Q: The target is a PIN domain protein from the Bacteroidota/Chlorobiota group, with this sequence: MRPRIYIDTSVIGGYYGEEFEDSTKRLFDRIYNKDFDVYFSEVNETELSLAPQHIQNVKNFSPVECYHYVDLNSDAKILAETYIFDKALGKASTNDAYHIAIASVNRLDCLVSWNFKHIVNFDKIKQFNSINLKLGYPLIDIRTPLEFLKYED

The starting design is a 66-residue minibinder: GKTLQQRMEDLFENAMRRFFRQQGLDVDMKDDDVHDLFMRLLFTDPGARRQHAILRRELQALIDSN

Predicted structure:
Amino acid sequence: MRPRIYIDTSVIGGYYGEEFEDSTKRLFDRIYNKDFDVYFSEVNETELSLAPQHIQNVKNFSPVECYHYVDLNSDAKILAETYIFDKALGKASTNDAYHIAIASVNRLDCLVSWNFKHIVNFDKIKQFNSINLKLGYPLIDIRTPLEFLKYED
Amino acid sequence: GKTLQQRMEDLFENAMRRFFRQQGLDVDMKDDDVHDLFMRLLFTDPGARRQHAILRRELQALIDSN
């Protein structure tokens, strides 16, 4: 079975570097080769709504049979509000909380993000996972594209 | 000595500082609203994307040295 990964909007926004091939492009090369089941959500769509079309189109690099769209459902909202209530994330980071909660509620294998201050943060990940376990969700693996590619098969 | 997380956060702050200085702004790099704004600008601002691309290269070098 292919690993099931969620990518947040920072990965999409980071695809077009001006100077260098990097881990984001390598991740999308693997996605194009059908190495993963890739999950996007309505939160990604909302965040991308004002982006130039070529940025919005980056999600289309996922092959159709490997592309999965998920809604921000009530379970994900409750989990995200718990992250904020327990102060794992501040109120300004509500969309970050939604990304983590969607990945957790859907029991995905990994959340991939370039947001290493608020999402891929060692101390914060401990807090997210403590809350996940308390509420009956699995531990979520959270990595930057760079880290993900180093440890993936 | 600084932890790896602290060094990564320093690189992130430098990327934001470079971006906002190009805009003529002197903002508090520790402000979560500034961080949140910079992350949203990745979707719409080529300058922010360029600074983040430089940051990703710096991160590669940092991680490769550890």
């Amino acid at each position: 079975m292919r690993p099931r990964i969620y990518i947040d909007t920072s990965v999409i926004g980071g695809y077009y570097g001006e100077e260098f091939e990097d881990s984001t492009k390598r991740l999308f090369d693997r996605i194009y080769n059908k190495d993963f089941d890739v999950y996007f959500s309505e939160v990604n769509e909302t965040e991308l709504s004002l982006a130039p079309q070529h940025i919005q189109n980056v999600k289309n690099f996922s092959p159709v049979e490997c592309y999965h769209y998920v809604d921000l459902n009530s379970d994900a909202k409750i989990l995200a509000e718990t992250y904020i209530f327990d102060k794992a994330l501040g109120k300004a980071s509500t969309n970050d909380a939604y990304h983590i909660a969607i990945a957790s509620v859907n029991r995905l294998d990994c959340l991939v993000s370039w947001n290493f201050k608020h999402i891929v943060n060692f101390d914060k990940i401990k807090q997210f996972n403590s809350i996940n376990l308390k509420l009956g969700y699995p531990l979520i693996d959270i990595r930057t594209p760079l880290e993900f590619l180093k440890y993936e098969d | 000595g600084k932890t790896l997380q602290q060094r990564m956060e320093d690189l992130f702050e430098n990327a934001m500082r470079r971006f906002f200085r190009q805009q003529g702004l002197d903002v508090d790099m520790k402000d979560d609203d500034v961080h949140d704004l910079f992350m949203r600008l990745l979707f719409t601002d080529p300058g922010a994307r360029r600074q983040h691309a430089i940051l990703r290269r710096e991160l590669q070098a940092l991680i490769d040295s550890n």

How does it sit on the target?

A: That is uncertain, because the prediction cannot settle on a placement for its three helices. All structures here are computed, and every effect on binding is judged from those models rather than measured. Each design is compared with the parent, meaning the best design so far, and every swap is in the binder.

Q: Is the p.Leu59Phe variant, altered in helix 3, a weaker or stronger partner for the target?

A: Apparently neither, in the prediction. Leu59 has no dependable contacts to compare, while Phe59 lies against the target's Trp114, Phe116, Thr144 and Leu146. That largely hydrophobic patch is a reasonable home for a ring, but no advantage follows, and the starting design remains the parent.

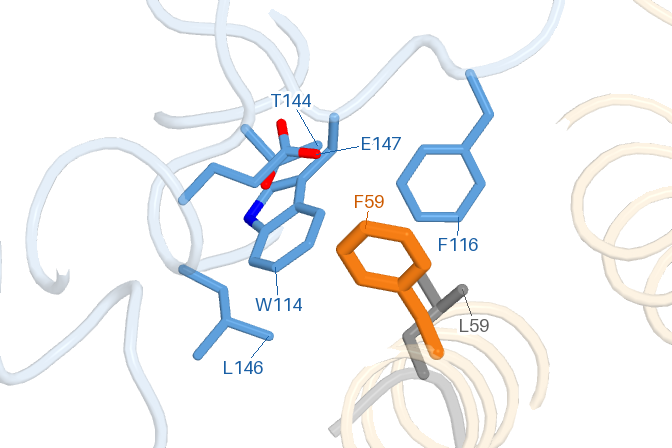
The p.Leu59Phe swap, with the old side chain in gray, the new one in orange, and target residues Trp114, Phe116, Thr144, Leu146 and Glu147 in blue. The close-ups each come from a single predicted structure, whose polar contacts are dashed; the text follows the consensus of the predictions, so the two can differ.

Q: Relative to the parent, would p.Arg49Tyr in helix 3 be expected to raise or lower binding?

A: Lower it, the models suggest. Neither version can be placed reliably on the target, so contacts cannot explain the decline. Arg49 stays.

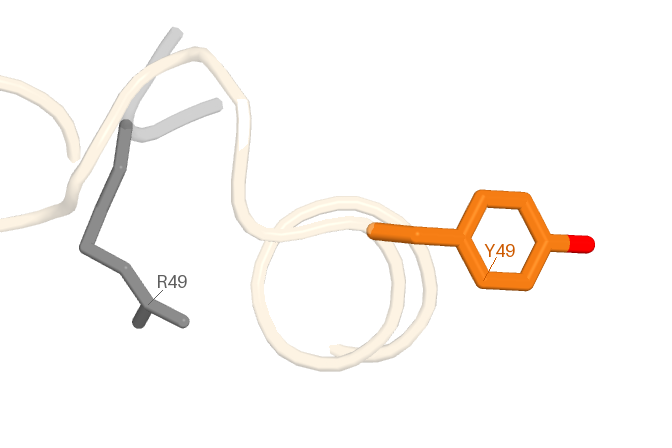
The p.Arg49Tyr swap, with the old binder overlaid on the new pose and no target residue near enough to draw.

Q: What's the likely effect of p.Phe43Trp, in helix 2?

A: A predicted gain in binding. Where the parent's placement is unresolved, this design settles with Trp43 against the target's Thr9, Ser10, Glu47 and Ala51, hydrogen bonding to the backbone of Glu47. Tryptophan offers a broader ring and an NH donor that phenylalanine lacks, and both plausibly help anchor the helix. This design becomes the parent.

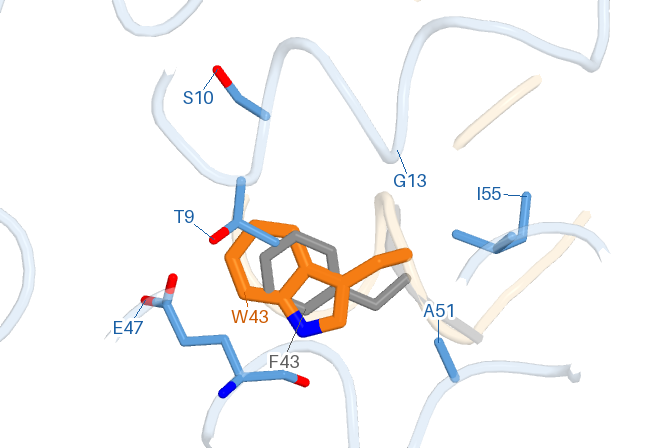
The p.Phe43Trp swap among target residues Thr9, Ser10, Gly13, Glu47, Ala51 and Ile55.

Q: With p.Arg49Gln in helix 3, what outcome would you anticipate?

A: A decline in predicted binding. Arg49 rests against the target's Ile55, whereas the shorter glutamine only grazes Ile55 and Gly13. Elsewhere, binder Gln5 loses its hydrogen bond to the target's Phe122 backbone, binder Glu13 its salt bridge to Lys117, and binder Leu59 its contact with Leu146. The whole binder may therefore shift, and the swap is dropped.

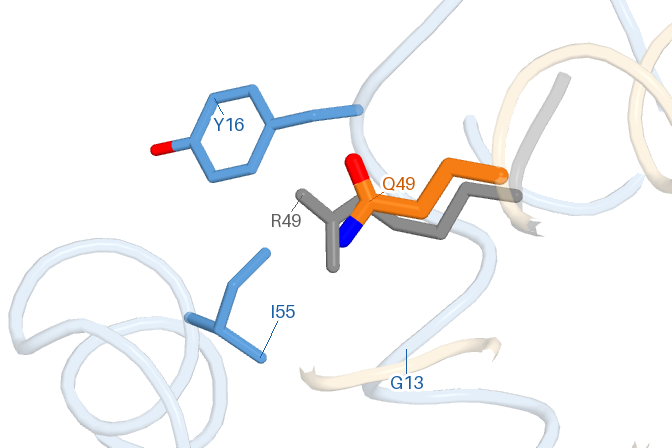
The p.Arg49Gln swap beside target residues Gly13, Tyr16 and Ile55.

Q: Does p.Asp36Asn, in helix 2, make a weaker or stronger partner?

A: Far stronger, it appears from the prediction. Asp36 touches the target's Ala92 and hydrogen bonds to Ser93, but its negative charge sits close to the target's Asp96. Asparagine is similar in shape and neutral, and it bonds to Ser93 and the Ala92 backbone. Relief of repulsion with polar contacts preserved is the likely benefit, even though binder Arg49 and His52 lose their packing with target Ile55 and Trp114, respectively. Asn36 joins Trp43 in the parent.

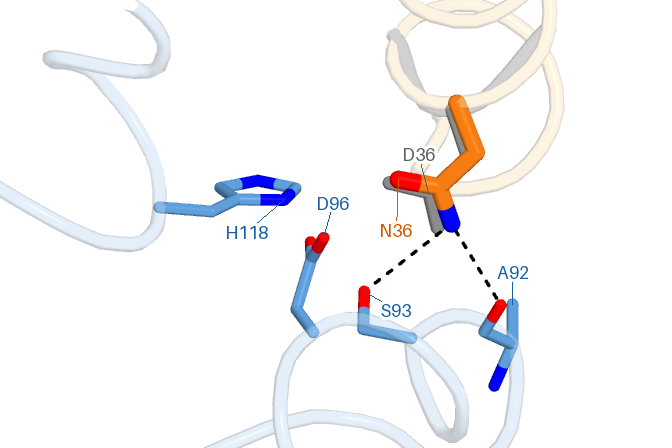
The p.Asp36Asn swap with target residues Ala92, Ser93, Asp96 and His118.

Q: In this new parent, would p.Arg49Gln raise or lower binding?

A: Lower it sharply, by the prediction. Arg49 now only skims the target's Gly13, Tyr16, Gly17 and Ile55, and glutamine keeps just a faint touch on Tyr16. Such light contacts do not account for so large a drop. Arginine is retained.

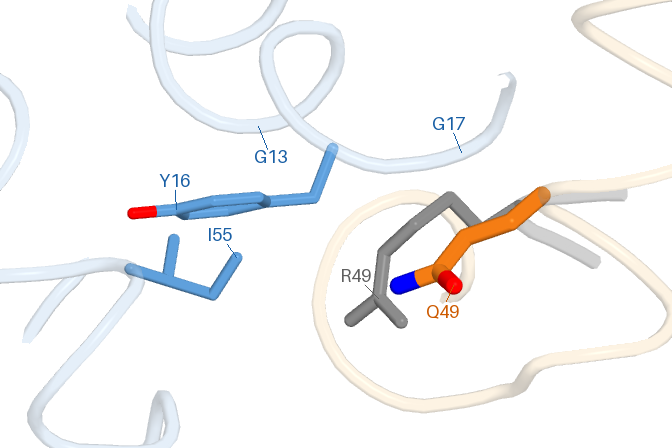
The p.Arg49Gln swap near target residues Gly13, Tyr16, Gly17 and Ile55.

Q: What's the likely effect of p.Leu42Phe, in helix 2?

A: A large loss in modelled binding. Leu42 fits against the target's Ser10 and Gly13, while the phenylalanine design has no trustworthy placement. Glycine lets a neighbor come very near the backbone, so there may be no room for a bulkier, rigid ring. The parent keeps leucine.

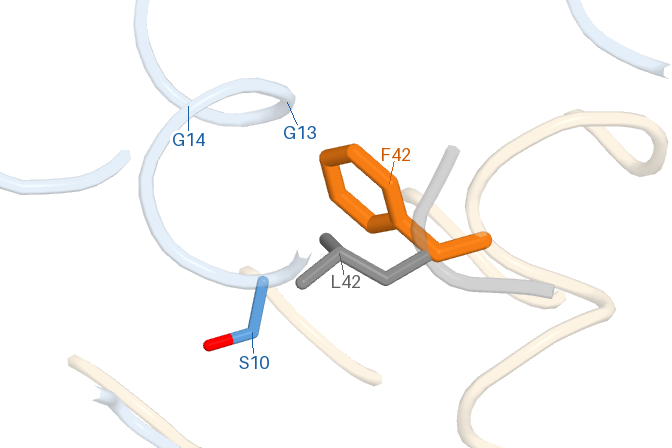
The p.Leu42Phe swap with target residues Ser10, Gly13 and Gly14.

Q: What would you anticipate from p.Glu9Asp, in helix 1?

A: A steep decline in computed binding. Glu9 hydrogen bonds to the target's Asn121, but Asp9 merely brushes Phe116, Lys117 and Asn121. The charge is the same and the side chain is one carbon shorter, which points to reach as the problem. Glu9 stays.

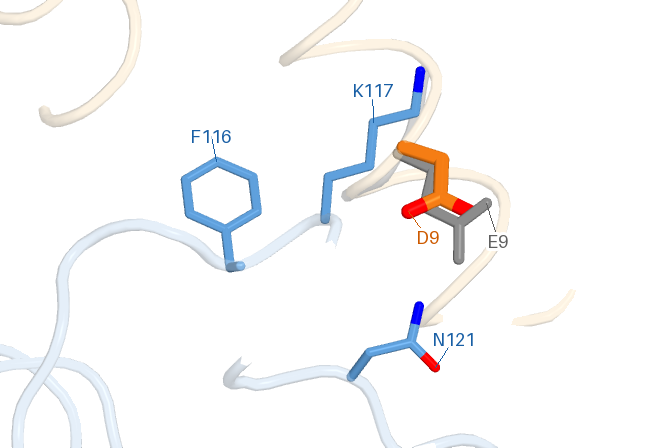
The p.Glu9Asp swap beside target residues Phe116, Lys117 and Asn121.

Q: Is the design with p.Arg56Gln in helix 3 a weaker or stronger partner?

A: Much weaker, as modelled. Arg56 forms a salt bridge with the target's Asp22, hydrogen bonds to the Gly14 backbone and lies against Trp114. With glutamine, the binder's position becomes uncertain. Arginine's length and positive charge probably let it serve these neighbors together, and it remains in the parent.

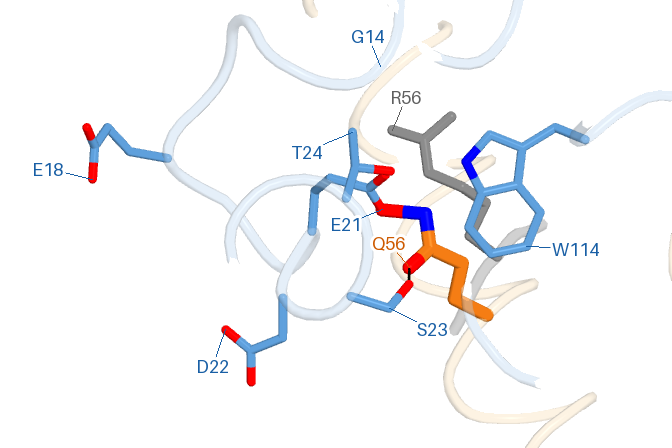
The p.Arg56Gln swap among target residues including Gly14, Glu18, Asp22 and Trp114.

Q: Would p.Thr44Tyr, in helix 2, be expected to raise or lower binding?

A: It is expected to lower it greatly. Thr44 makes only glancing contact with the target's Leu50 and Ala51, and the tyrosine design cannot be placed with any assurance. A big ring may not fit there, though no contacts are available to confirm this. Threonine is kept.

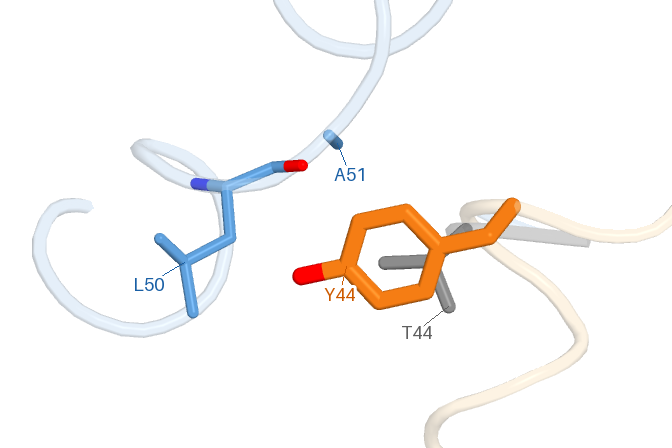
The p.Thr44Tyr swap near target residues Leu50 and Ala51.

Q: What's the likely effect of p.Asn36Ser, in helix 2?

A: A large predicted loss. Serine keeps the hydrogen bond to the target's Ala92 backbone but lacks asparagine's bond to Ser93. Binder Leu42 also loses its packing with target Gly13, while binder His52 gains contact with target Trp114. In this parent, being neutral at position 36 seems insufficient by itself, and Asn36 stays.

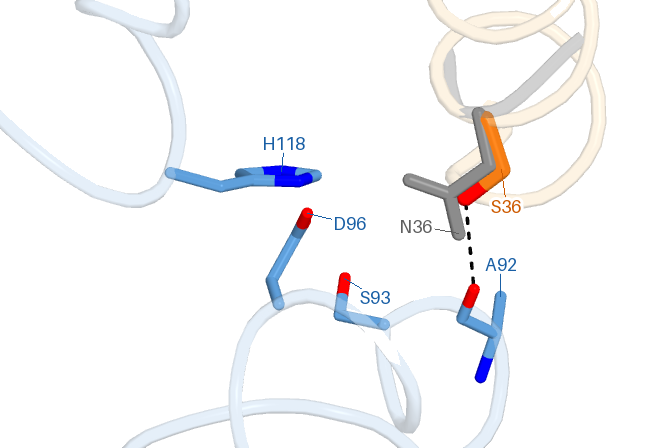
The p.Asn36Ser swap with target residues Ala92, Ser93, Asp96 and His118.

Q: If helix 1 carries p.Phe12Ile, what outcome would you anticipate?

A: A marked decline in predicted binding. Both side chains sit against the target's Phe116 and Lys117, so the visible differences lie elsewhere. Binder Gln5 loses a hydrogen bond to the Phe116 backbone, and target Lys117 loses its salt bridge with binder Glu13 and its bond to the backbone of binder Met29. New contacts from binder Thr44 and His52 to target Pro52 and Trp114 do not compensate. The ring may help position helix 1, and the parent retains it.

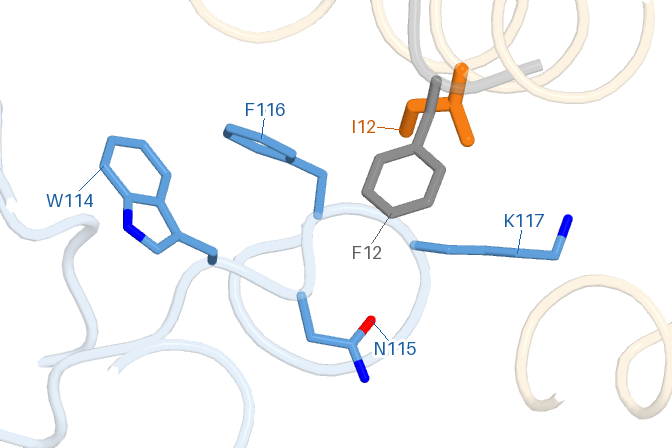
The p.Phe12Ile swap beside target residues Trp114, Asn115, Phe116 and Lys117.

Q: Is the p.Glu13Asp variant, also in helix 1, a weaker or stronger partner?

A: Apparently neither, according to the models. Either acid forms a salt bridge with the target's Lys117. That flexible lysine can perhaps accommodate a shortening that is costly at binder position 9. The parent is unchanged.

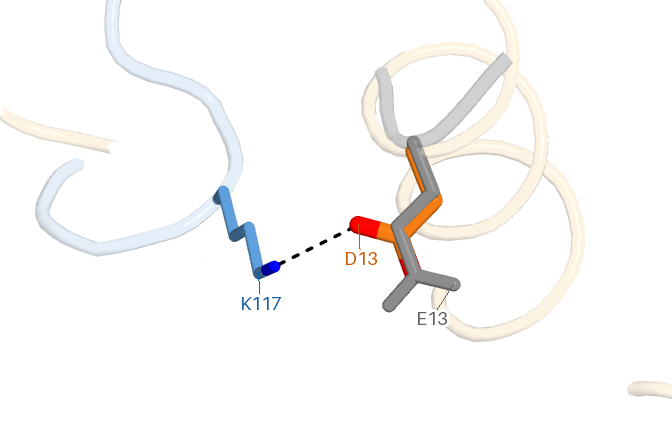
The p.Glu13Asp swap with target residue Lys117.

Q: Would p.Met16Lys, further along helix 1, raise or lower binding?

A: Raise it, the prediction says. The local contacts do not explain why: Met16 scarcely reaches the target's Lys117, and Lys16 puts a like charge near it. Lys117 loses its links to binder Glu13 and Met29, and binder His35 loses a hydrogen bond to target His118. In exchange, binder Glu9 settles against Lys117, binder Asn36 bonds to His118, and binder Arg50 meets target Glu18. The benefit may come from this rearrangement. Lys16 is carried forward with Trp43 and Asn36.

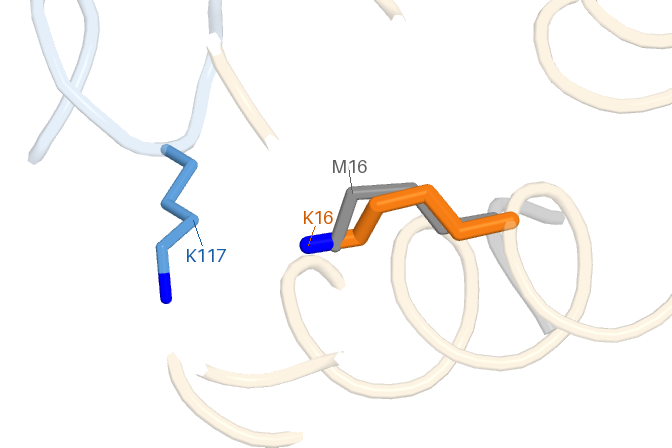
The p.Met16Lys swap with target residue Lys117.

Q: With Lys16 present, what's the likely effect of p.Asn36Ser?

A: Likely no real change in computed binding. Serine holds on to the target's Ala92 backbone but gives up the bonds to Ser93 and His118. Binder Leu42, Trp43 and Arg50 also lose packing with target Gly14, Leu48 and Glu18, respectively. The contacts do not show why this is tolerated here and so costly in the earlier parent, but a swap's effect can evidently depend on its background. Asn36 remains.

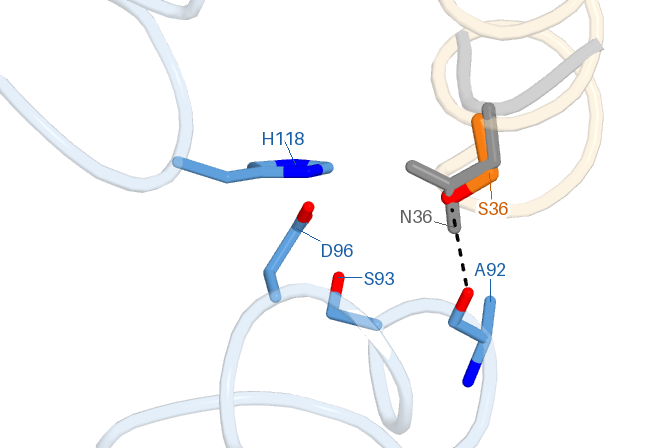
The p.Asn36Ser swap near target residues Ala92, Ser93, Asp96 and His118.

Q: What would you anticipate from p.Arg56Gln in this parent?

A: A large decline in predicted binding. Glutamine lies against the target's Asp22 and Trp114 and hydrogen bonds to Thr24, but arginine's salt bridge to Asp22 and bond to the Gly14 backbone are gone. Binder Gln5 trades its contacts with target Phe116, Asn121 and Phe122 for a bond to the Val120 backbone, while binder Met8 and the backbone of binder Lys30 pick up target Glu147 and Lys117. Glutamine fares badly in both parents, suggesting that this site needs arginine's charge and reach. The swap is dropped.

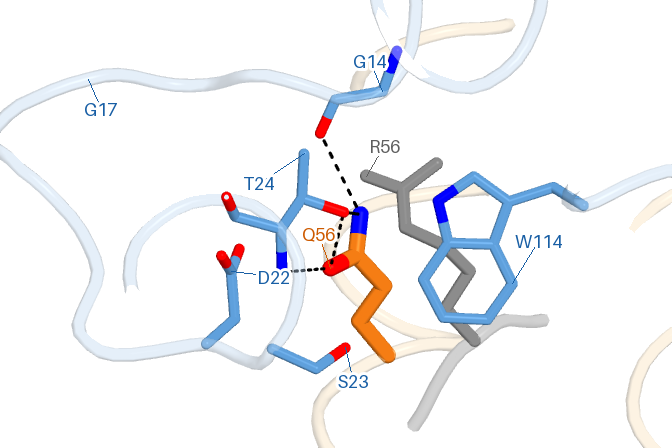
The p.Arg56Gln swap among target residues Gly14, Gly17, Asp22, Ser23, Thr24 and Trp114.

Q: Which design comes out best overall?

A: The one combining p.Met16Lys, p.Asp36Asn and p.Phe43Trp, which has a confidently modelled interface and is predicted to bind far better than the start. Its sequence is: GKTLQQRMEDLFENAKRRFFRQQGLDVDMKDDDVHNLFMRLLWTDPGARRQHAILRRELQALIDSN

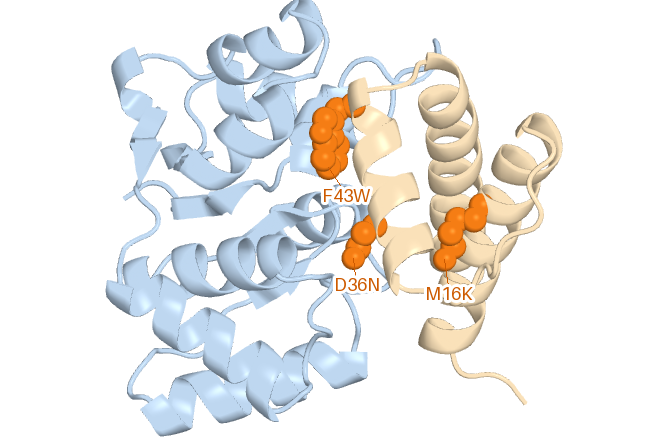
The whole final complex, with the target in pale blue, the binder in pale orange, and binder side chains Lys16, Asn36 and Trp43 as orange spheres.

Q: What does this target want from a binder?

A: In helix 2, the predictions favor tryptophan at 43, where it can both pack and bond to the target's Glu47 backbone, and leucine at 42 against target Ser10 and Gly13. Near target Asp96, they favor a neutral hydrogen bonder at 36, with asparagine more dependable than serine.

In helix 3, they favor Arg56 bridging to target Asp22, and Arg49 for less evident reasons. Binder Leu55, Leu59 and Ile63 cover the hydrophobic patch formed by target Phe116 and Leu146. In helix 1, the preference is for an aromatic ring at 12 against target Phe116 and Lys117, and glutamate's reach at 9 toward target Asn121. Lys16 seems to help indirectly.

The models argue against a negative charge at 36, large rings at 42 or 44, aspartate at 9, isoleucine at 12, tyrosine at 49, and glutamine in place of Arg49 or Arg56.